Scientist: The target is adenosylcobinamide kinase, with this sequence: MASSLFILGGARSGKSRFAVAGLSARARVVYIATAEPGDEDMAARIARHQAERPPHWSTVEAPLDLVPRLSEALGAADTVVVDCLTLWVANLLLRGESDEAILKQADAVAALLVAPAAEVRVVSNETGLGVHPPTADGLRFRDALGLVNQRIAAAAARVVLMVAGLPHMVKDTPSRSVLGGPSLQAP

The starting minibinder is: GRVSPAERRRRYRLALLIALGILYLMDDDDIGLGVEFDAEGNSPSVYLTSKSREAARRTLERMLRAL

Predicted complex (target, then binder):
Amino acid sequence: MASSLFILGGARSGKSRFAVAGLSARARVVYIATAEPGDEDMAARIARHQAERPPHWSTVEAPLDLVPRLSEALGAADTVVVDCLTLWVANLLLRGESDEAILKQADAVAALLVAPAAEVRVVSNETGLGVHPPTADGLRFRDALGLVNQRIAAAAARVVLMVAGLPHMVKDTPSRSVLGGPSLQAP
Amino acid sequence: GRVSPAERRRRYRLALLIALGILYLMDDDDIGLGVEFDAEGNSPSVYLTSKSREAARRTLERMLRAL
């Protein structure tokens, strides 16, 4: 049975490395990247990292259109990794999307995480573990990301918080034992 | 359509503040963020750069002060 994992962390928490950990070399993995390179040196660096990945992996860039790209990937892969919601929310906000429109799209992502068609891992930042500019605009981004994270966490079967490179299980929801409430099991 | 200069400045300020916030959330300190407008000149985007996080922070802060 395919499952969903939501990975949260702050700076240098190991969240991106954890997202790809333990995947079989034979797995067909689709890696969905929400960040784009802004210069040739960064593009070359990304290409080198991609060349180091197993041959059955593919990379899809989805800075804005995460919902349709995720839906397609779940139908085509053994495992899908989304890295990350942080930049996706930033991109939507900068495109001029209202908070309501951003949350509607987050709900669409969340729906894909409930009983997913393939294994799926989603990376985001925990907003309480960062330093944010104390302006209305900086706080607006923090708050929007926090609300998105709540929607995704509610839908994902498992949620981990990366602490100093170690996964701390925040949610591990057995389908029959957790109806309408959070799981507080420690790792 | 094209937006007013005042609206462009507001969007640019927002992008700079978001980029600064995200820098504090990133795993890597050898990757930075930059801000550039789309081809139409209406919407800024945040991009990954090869600069260090510290160098990107200083650049973004300098650009923000210049507004």

Colleague: All the structures and binding effects we discuss are computed predictions, not measurements.

Scientist: The first step combines Tyr24→Glu, in the binder's first helix, with Leu48→Pro, in its second strand. What happens?

Colleague: Predicted affinity is about the same, so the start remains the parent sequence, the design we build on. Tyr24 rests against target Val131, which glutamate only grazes. Proline has no backbone NH, and it keeps the backbone hydrogen bond to target Gly38 but loses the one to Glu36. New contacts with target Leu87 and Leu94 may compensate.

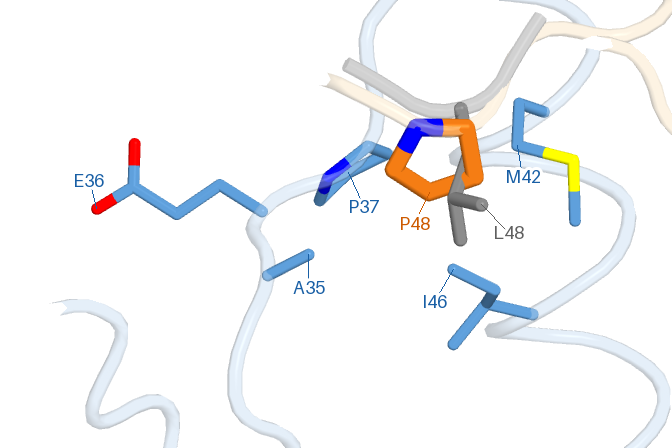
Leu48→Pro, with the old side chain in gray, the new one in orange, and target residues including Ala35, Glu36 and Met42 in blue. Only one of the repeated predictions is pictured each time, with dashes for its possible hydrogen bonds; some don't hold up in repeat predictions, and the text doesn't count them.

Scientist: What about Tyr24→Ile with Tyr47→His, in the second strand?

Colleague: That scores about level with the parent sequence, and neither swap is kept. Isoleucine preserves the contact with target Val131. Tyr47 lies along target Glu36, Pro37 and Gly38, while the smaller histidine covers only Gly38, suggesting that the full tyrosine contact is dispensable.

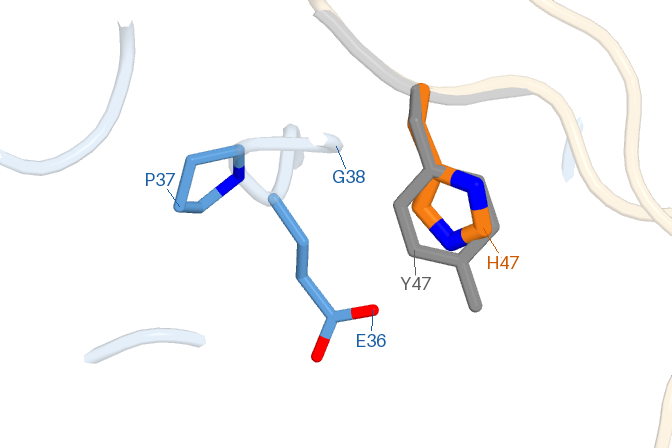
Tyr47→His beside target Glu36, Pro37 and Gly38.

Scientist: And Asp29→Glu, in the loop after the first helix, with Arg53→Tyr in the second helix?

Colleague: The pair is predicted to impair binding and is dropped. In the parent sequence, Asp29 forms a salt bridge with target Arg12, and Arg53 sits near that same positive charge. The variant has no reliable bound structure, so contacts cannot explain the result.

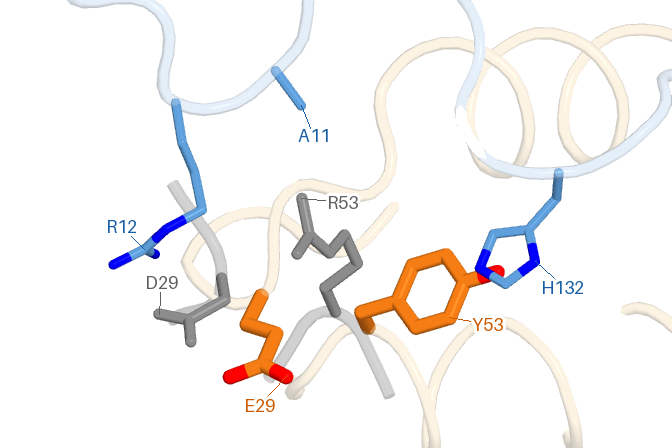
Asp29→Glu and Arg53→Tyr with target Ala11, Arg12 and His132.

Scientist: How do Leu14→Arg and Gly21→Tyr fare, both in the first helix?

Colleague: The modelled interaction gets much stronger, and this becomes the parent sequence. Leu14 touches target Leu93, Leu94 and Asp137. Arginine gives up Leu93, keeps the other two and adds a salt bridge to Asp137; its long, charged side chain suits a spot where a hydrophobic patch meets an acid. Gly21 hardly reaches the target, whereas tyrosine lies against Pro133, Phe141 and Arg142. Both changes plausibly help, though their shares are unknown.

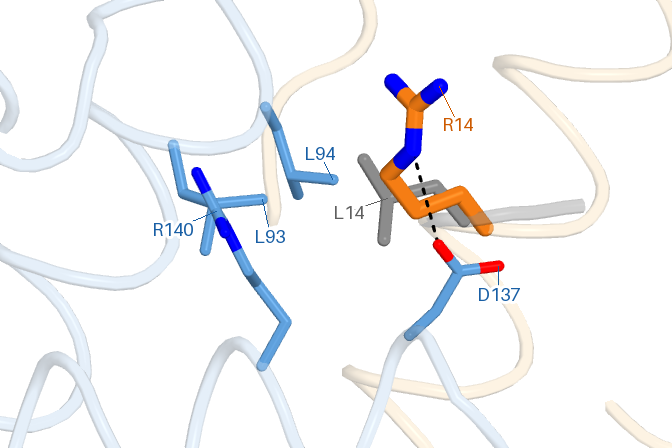
Leu14→Arg among target Leu93, Leu94, Asp137 and Arg140.

Scientist: What do Tyr24→Glu and Leu48→Pro do on this new background?

Colleague: They come out behind in the prediction and are left out. Position 24 just brushes target Ala11 with either residue. Proline again loses the backbone bond to target Glu36, and binder Asp27 loses its bonds to target Gly14 and Ser16. The same pair is neutral on the starting design, so its cost appears to depend on context.

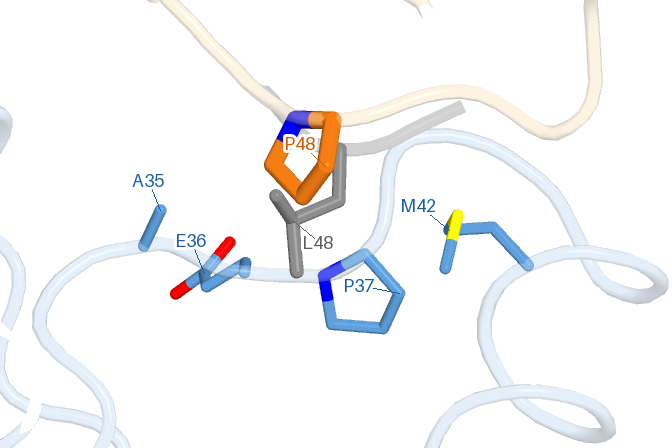
Leu48→Pro near target Ala35, Glu36, Pro37 and Met42.

Scientist: Suppose we take Leu33→Trp in the first strand and Pro44→Val in the second?

Colleague: Predicted affinity decreases sharply, so the parent sequence stays. Tryptophan makes fuller contact with target Leu87 than leucine does, while valine loses proline's light touch on target Leu94. Binder Arg14 and Ala15 also lose Leu94, and Ile18 loses target Phe141. The bulky ring may displace the first helix, but the valine could contribute too.

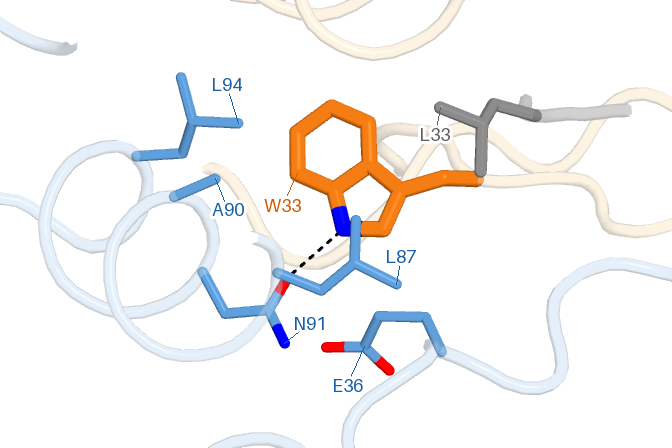
Leu33→Trp with target residues including Leu87, Asn91 and Leu94.

Scientist: Where does Tyr21→Phe with Asp29→Lys land?

Colleague: It scores below the parent sequence and is set aside. Phenylalanine keeps the ring's contacts with target Pro133, Phe141 and Arg142. Lysine replaces the salt bridge to target Arg12 with a like-charge pairing, and nearby binder Leu25 and Asp27 each lose a hydrogen bond. Charge reversal seems the likelier cause, although this step does not isolate it.

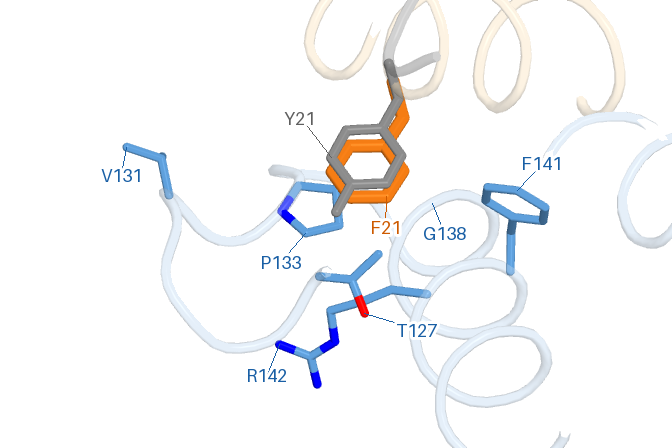
Tyr21→Phe with target residues including Pro133, Phe141 and Arg142.

Scientist: What follows from Asp30→Gln, in the loop, together with Arg53→Asp?

Colleague: The modelled interaction gets far weaker, and both are discarded. Asp30 holds target Arg45 through a backbone hydrogen bond and a salt bridge, and neutral glutamine cannot supply the latter. An acid at position 53 might seem suited to target Arg12, but the variant cannot be placed with confidence, so its contacts are unknown.

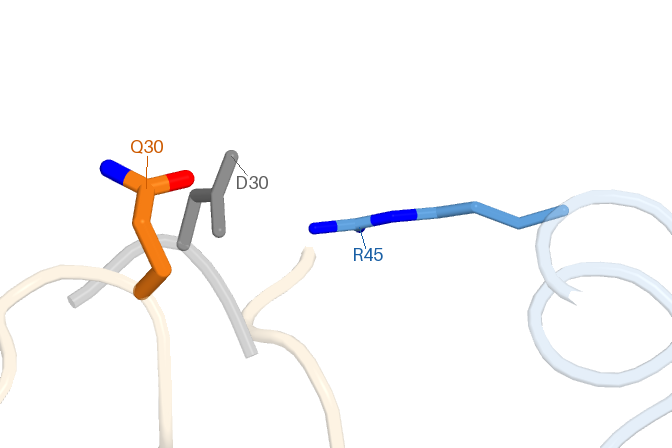
Asp30→Gln beside target Arg45, with the variant superimposed on the parent sequence's pose.

Scientist: And Asp27→Asn, in the same loop, with Arg53→Glu?

Colleague: That scores far below the parent sequence, which stands. Asp27 hydrogen-bonds to the target backbone from Arg12 through Ser16 and forms a salt bridge with Lys15. Such a cradle of backbone NH groups suits a negative charge, which asparagine lacks. That explanation is an inference, since no dependable pose emerges and position 53 changes too.

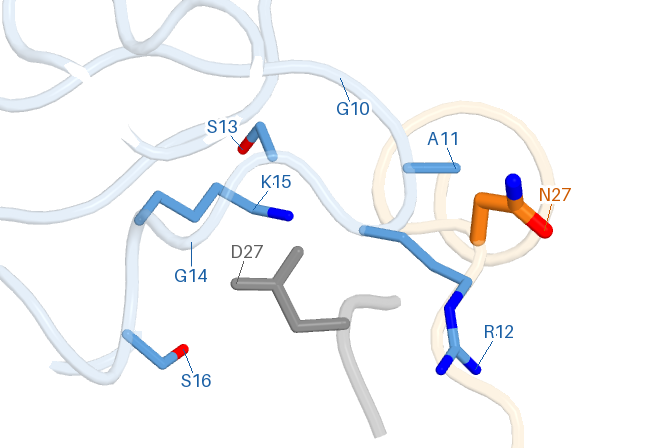
Asp27→Asn at the target segment from Gly10 to Ser16, overlaid on the parent sequence's pose.

Scientist: How about Ile31→Gln in the loop, plus Leu33→Val?

Colleague: Predicted binding is essentially unchanged, and neither is adopted. Ile31 contacts target Met42 and Arg45, while glutamine retains only Met42. Valine, like leucine, skims target Leu87. These positions seem to have some latitude.

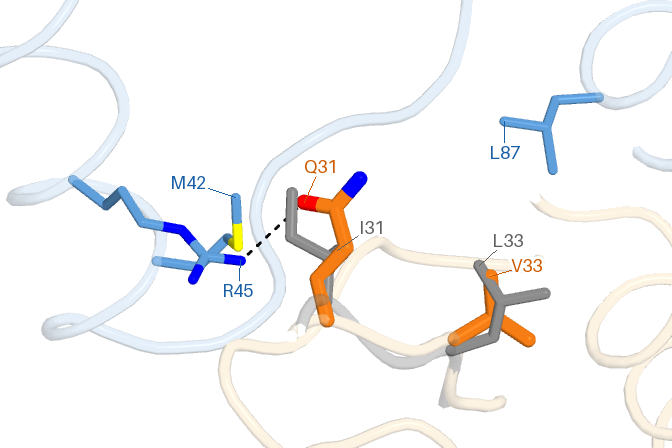
Ile31→Gln and Leu33→Val with target Met42, Arg45 and Leu87.

Scientist: What is the effect of Asp27→Tyr with Thr49→Arg, in the second strand?

Colleague: They are predicted to impair binding severely, so neither goes forward. Thr49 only brushes target Asp39 and Met42, whereas Asp27 is closely held around target Lys15. Tyrosine is probably too large for that cradle, besides being uncharged. The variant's placement is too uncertain to confirm this or to excuse the arginine.

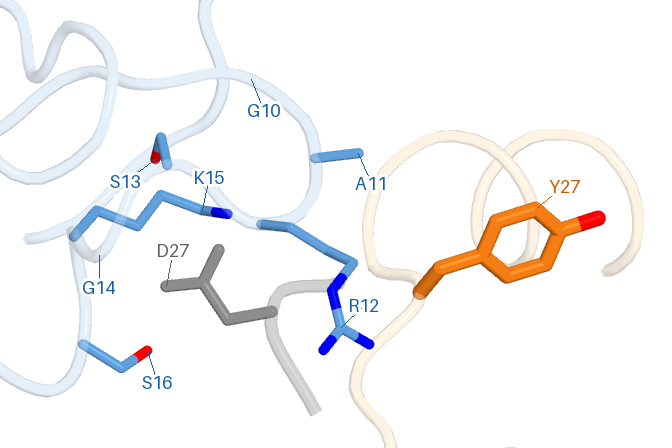
Asp27→Tyr at target Gly10 through Ser16, overlaid on the parent sequence's pose.

Scientist: What about the second-strand neighbors Val46→Ile and Tyr47→Lys?

Colleague: Predicted affinity increases, and both join the parent sequence. Isoleucine keeps valine's backbone hydrogen bond to target Asn91 and, one carbon larger, reaches Leu94. Lysine gives up tyrosine's contact with target Pro37, stays against Glu36 and Gly38, and adds a salt bridge to Glu36. Binder Pro44 also settles against Leu94, though Tyr21 loses target Arg142. The gain may reflect packing, charge pairing or both.

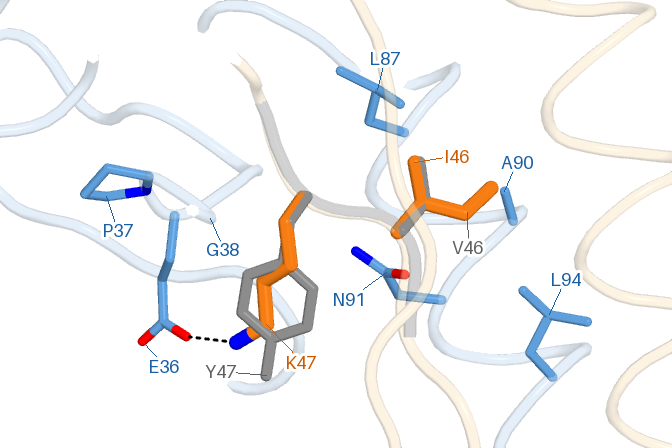
Val46→Ile and Tyr47→Lys with target residues including Glu36, Gly38, Asn91 and Leu94.

Scientist: How does Leu25→Glu, in the first helix, do alongside Ser45→Ala in the second strand?

Colleague: It comes out behind in the prediction and is not retained. Glutamate keeps leucine's backbone bonds to target Lys15 and Asn125 and its contact with Thr127, but no longer packs against Asn125. Position 45 scarcely meets target Asn91 either way, and binder Pro44 loses target Leu94. Putting a charge where leucine is tucked in may be costly.

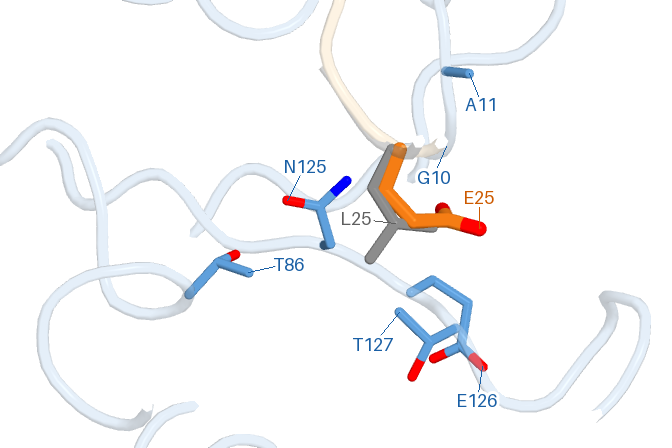
Leu25→Glu with target residues including Thr86, Asn125, Glu126 and Thr127.

Scientist: And Glu36→Arg in the binder's first strand, with Leu48→Asn?

Colleague: The modelled interaction gets weaker, so the parent sequence holds. Binder Glu36 barely reaches the target, while arginine contacts the target's own Glu36 and bonds to the backbone of Pro37. Asparagine, however, loses leucine's contact with target Met42 and its backbone bond to Gly38, and binder Lys47 loses its salt bridge. New hydrogen bonds from binder Ser45 and Ile46 apparently do not make up the difference.

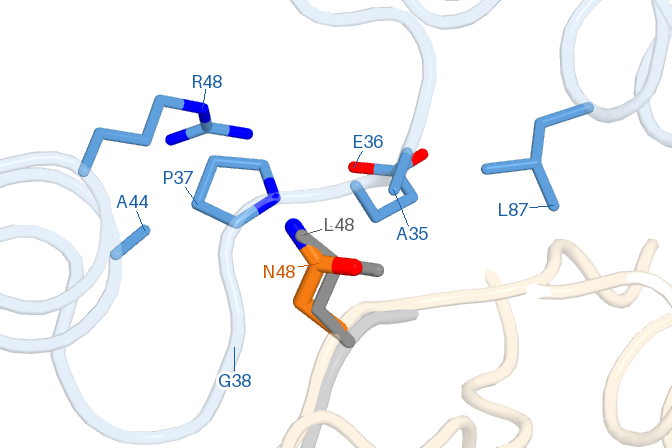
Leu48→Asn with target residues including Ala35, Glu36, Pro37 and Gly38.

Scientist: What happens with Arg14→Met and Tyr21→Phe?

Colleague: Predicted affinity decreases, and the swaps are dropped. Methionine still touches target Leu94 and Asp137 but cannot form arginine's salt bridge. Phenylalanine keeps target Pro133 and Phe141 and adds Thr127 and Arg142, while binder Ile46 loses its bond to target Asn91. The missing charge is a plausible cause, but both steps containing Phe21 score lower, so the tyrosine hydroxyl may matter as well.

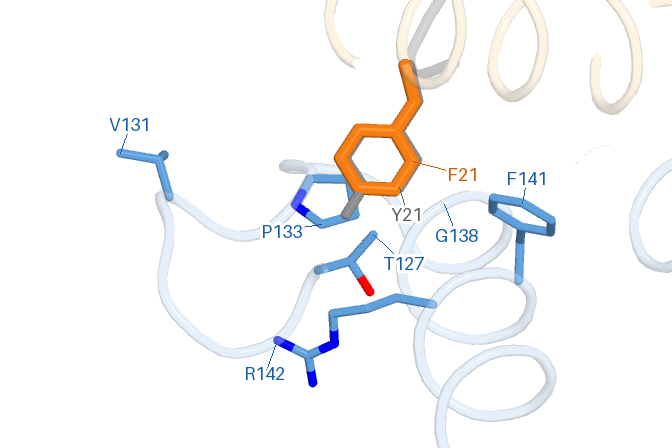
Tyr21→Phe with target residues including Thr127, Pro133, Phe141 and Arg142.

Scientist: Which design ranks highest overall?

Colleague: The one carrying Leu14→Arg, Gly21→Tyr, Val46→Ile and Tyr47→Lys. It scores far above the start, with a confidently predicted interface. Its sequence is: GRVSPAERRRRYRRALLIALYILYLMDDDDIGLGVEFDAEGNSPSIKLTSKSREAARRTLERMLRAL

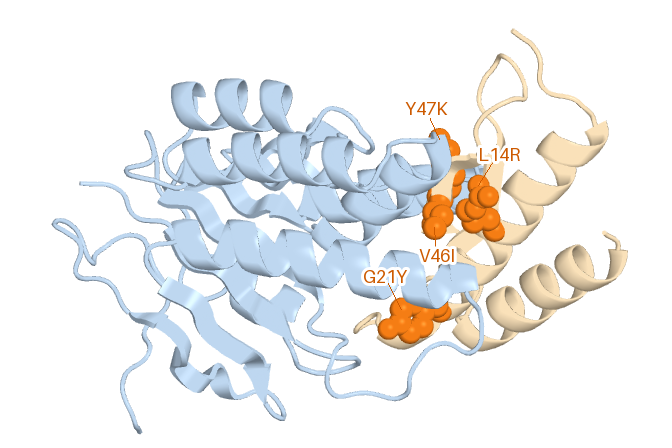
The final complex, with the target in pale blue, the binder in pale orange and side chains that differ from the start as orange spheres.

Scientist: So what does this target want from a binder?

Colleague: Along the binder's first helix, the predictions favor a long, positive side chain at 14 for target Asp137 and tyrosine at 21 against Pro133 and Phe141, alongside hydrophobic residues at 18, 22 and 25. In the loop, they favor aspartates at 27, 29 and 30, facing target Lys15, Arg12 and Arg45 respectively. In the second strand, they favor isoleucine at 46 for target Leu94, lysine at 47 for target Glu36, and leucine at 48, which offers both packing and backbone hydrogen bonds.

Binder positions 24 and 31 look more tolerant. The predictions argue against removing or reversing the loop's negative charges, an acid at 25, proline or asparagine at 48, and tryptophan at 33 combined with valine at 44. Arg53 is best treated cautiously despite its positive neighbor, since every variant replacing it scores lower, though each also changes a loop aspartate. All the swaps come in pairs, so these preferences for single positions remain inferences.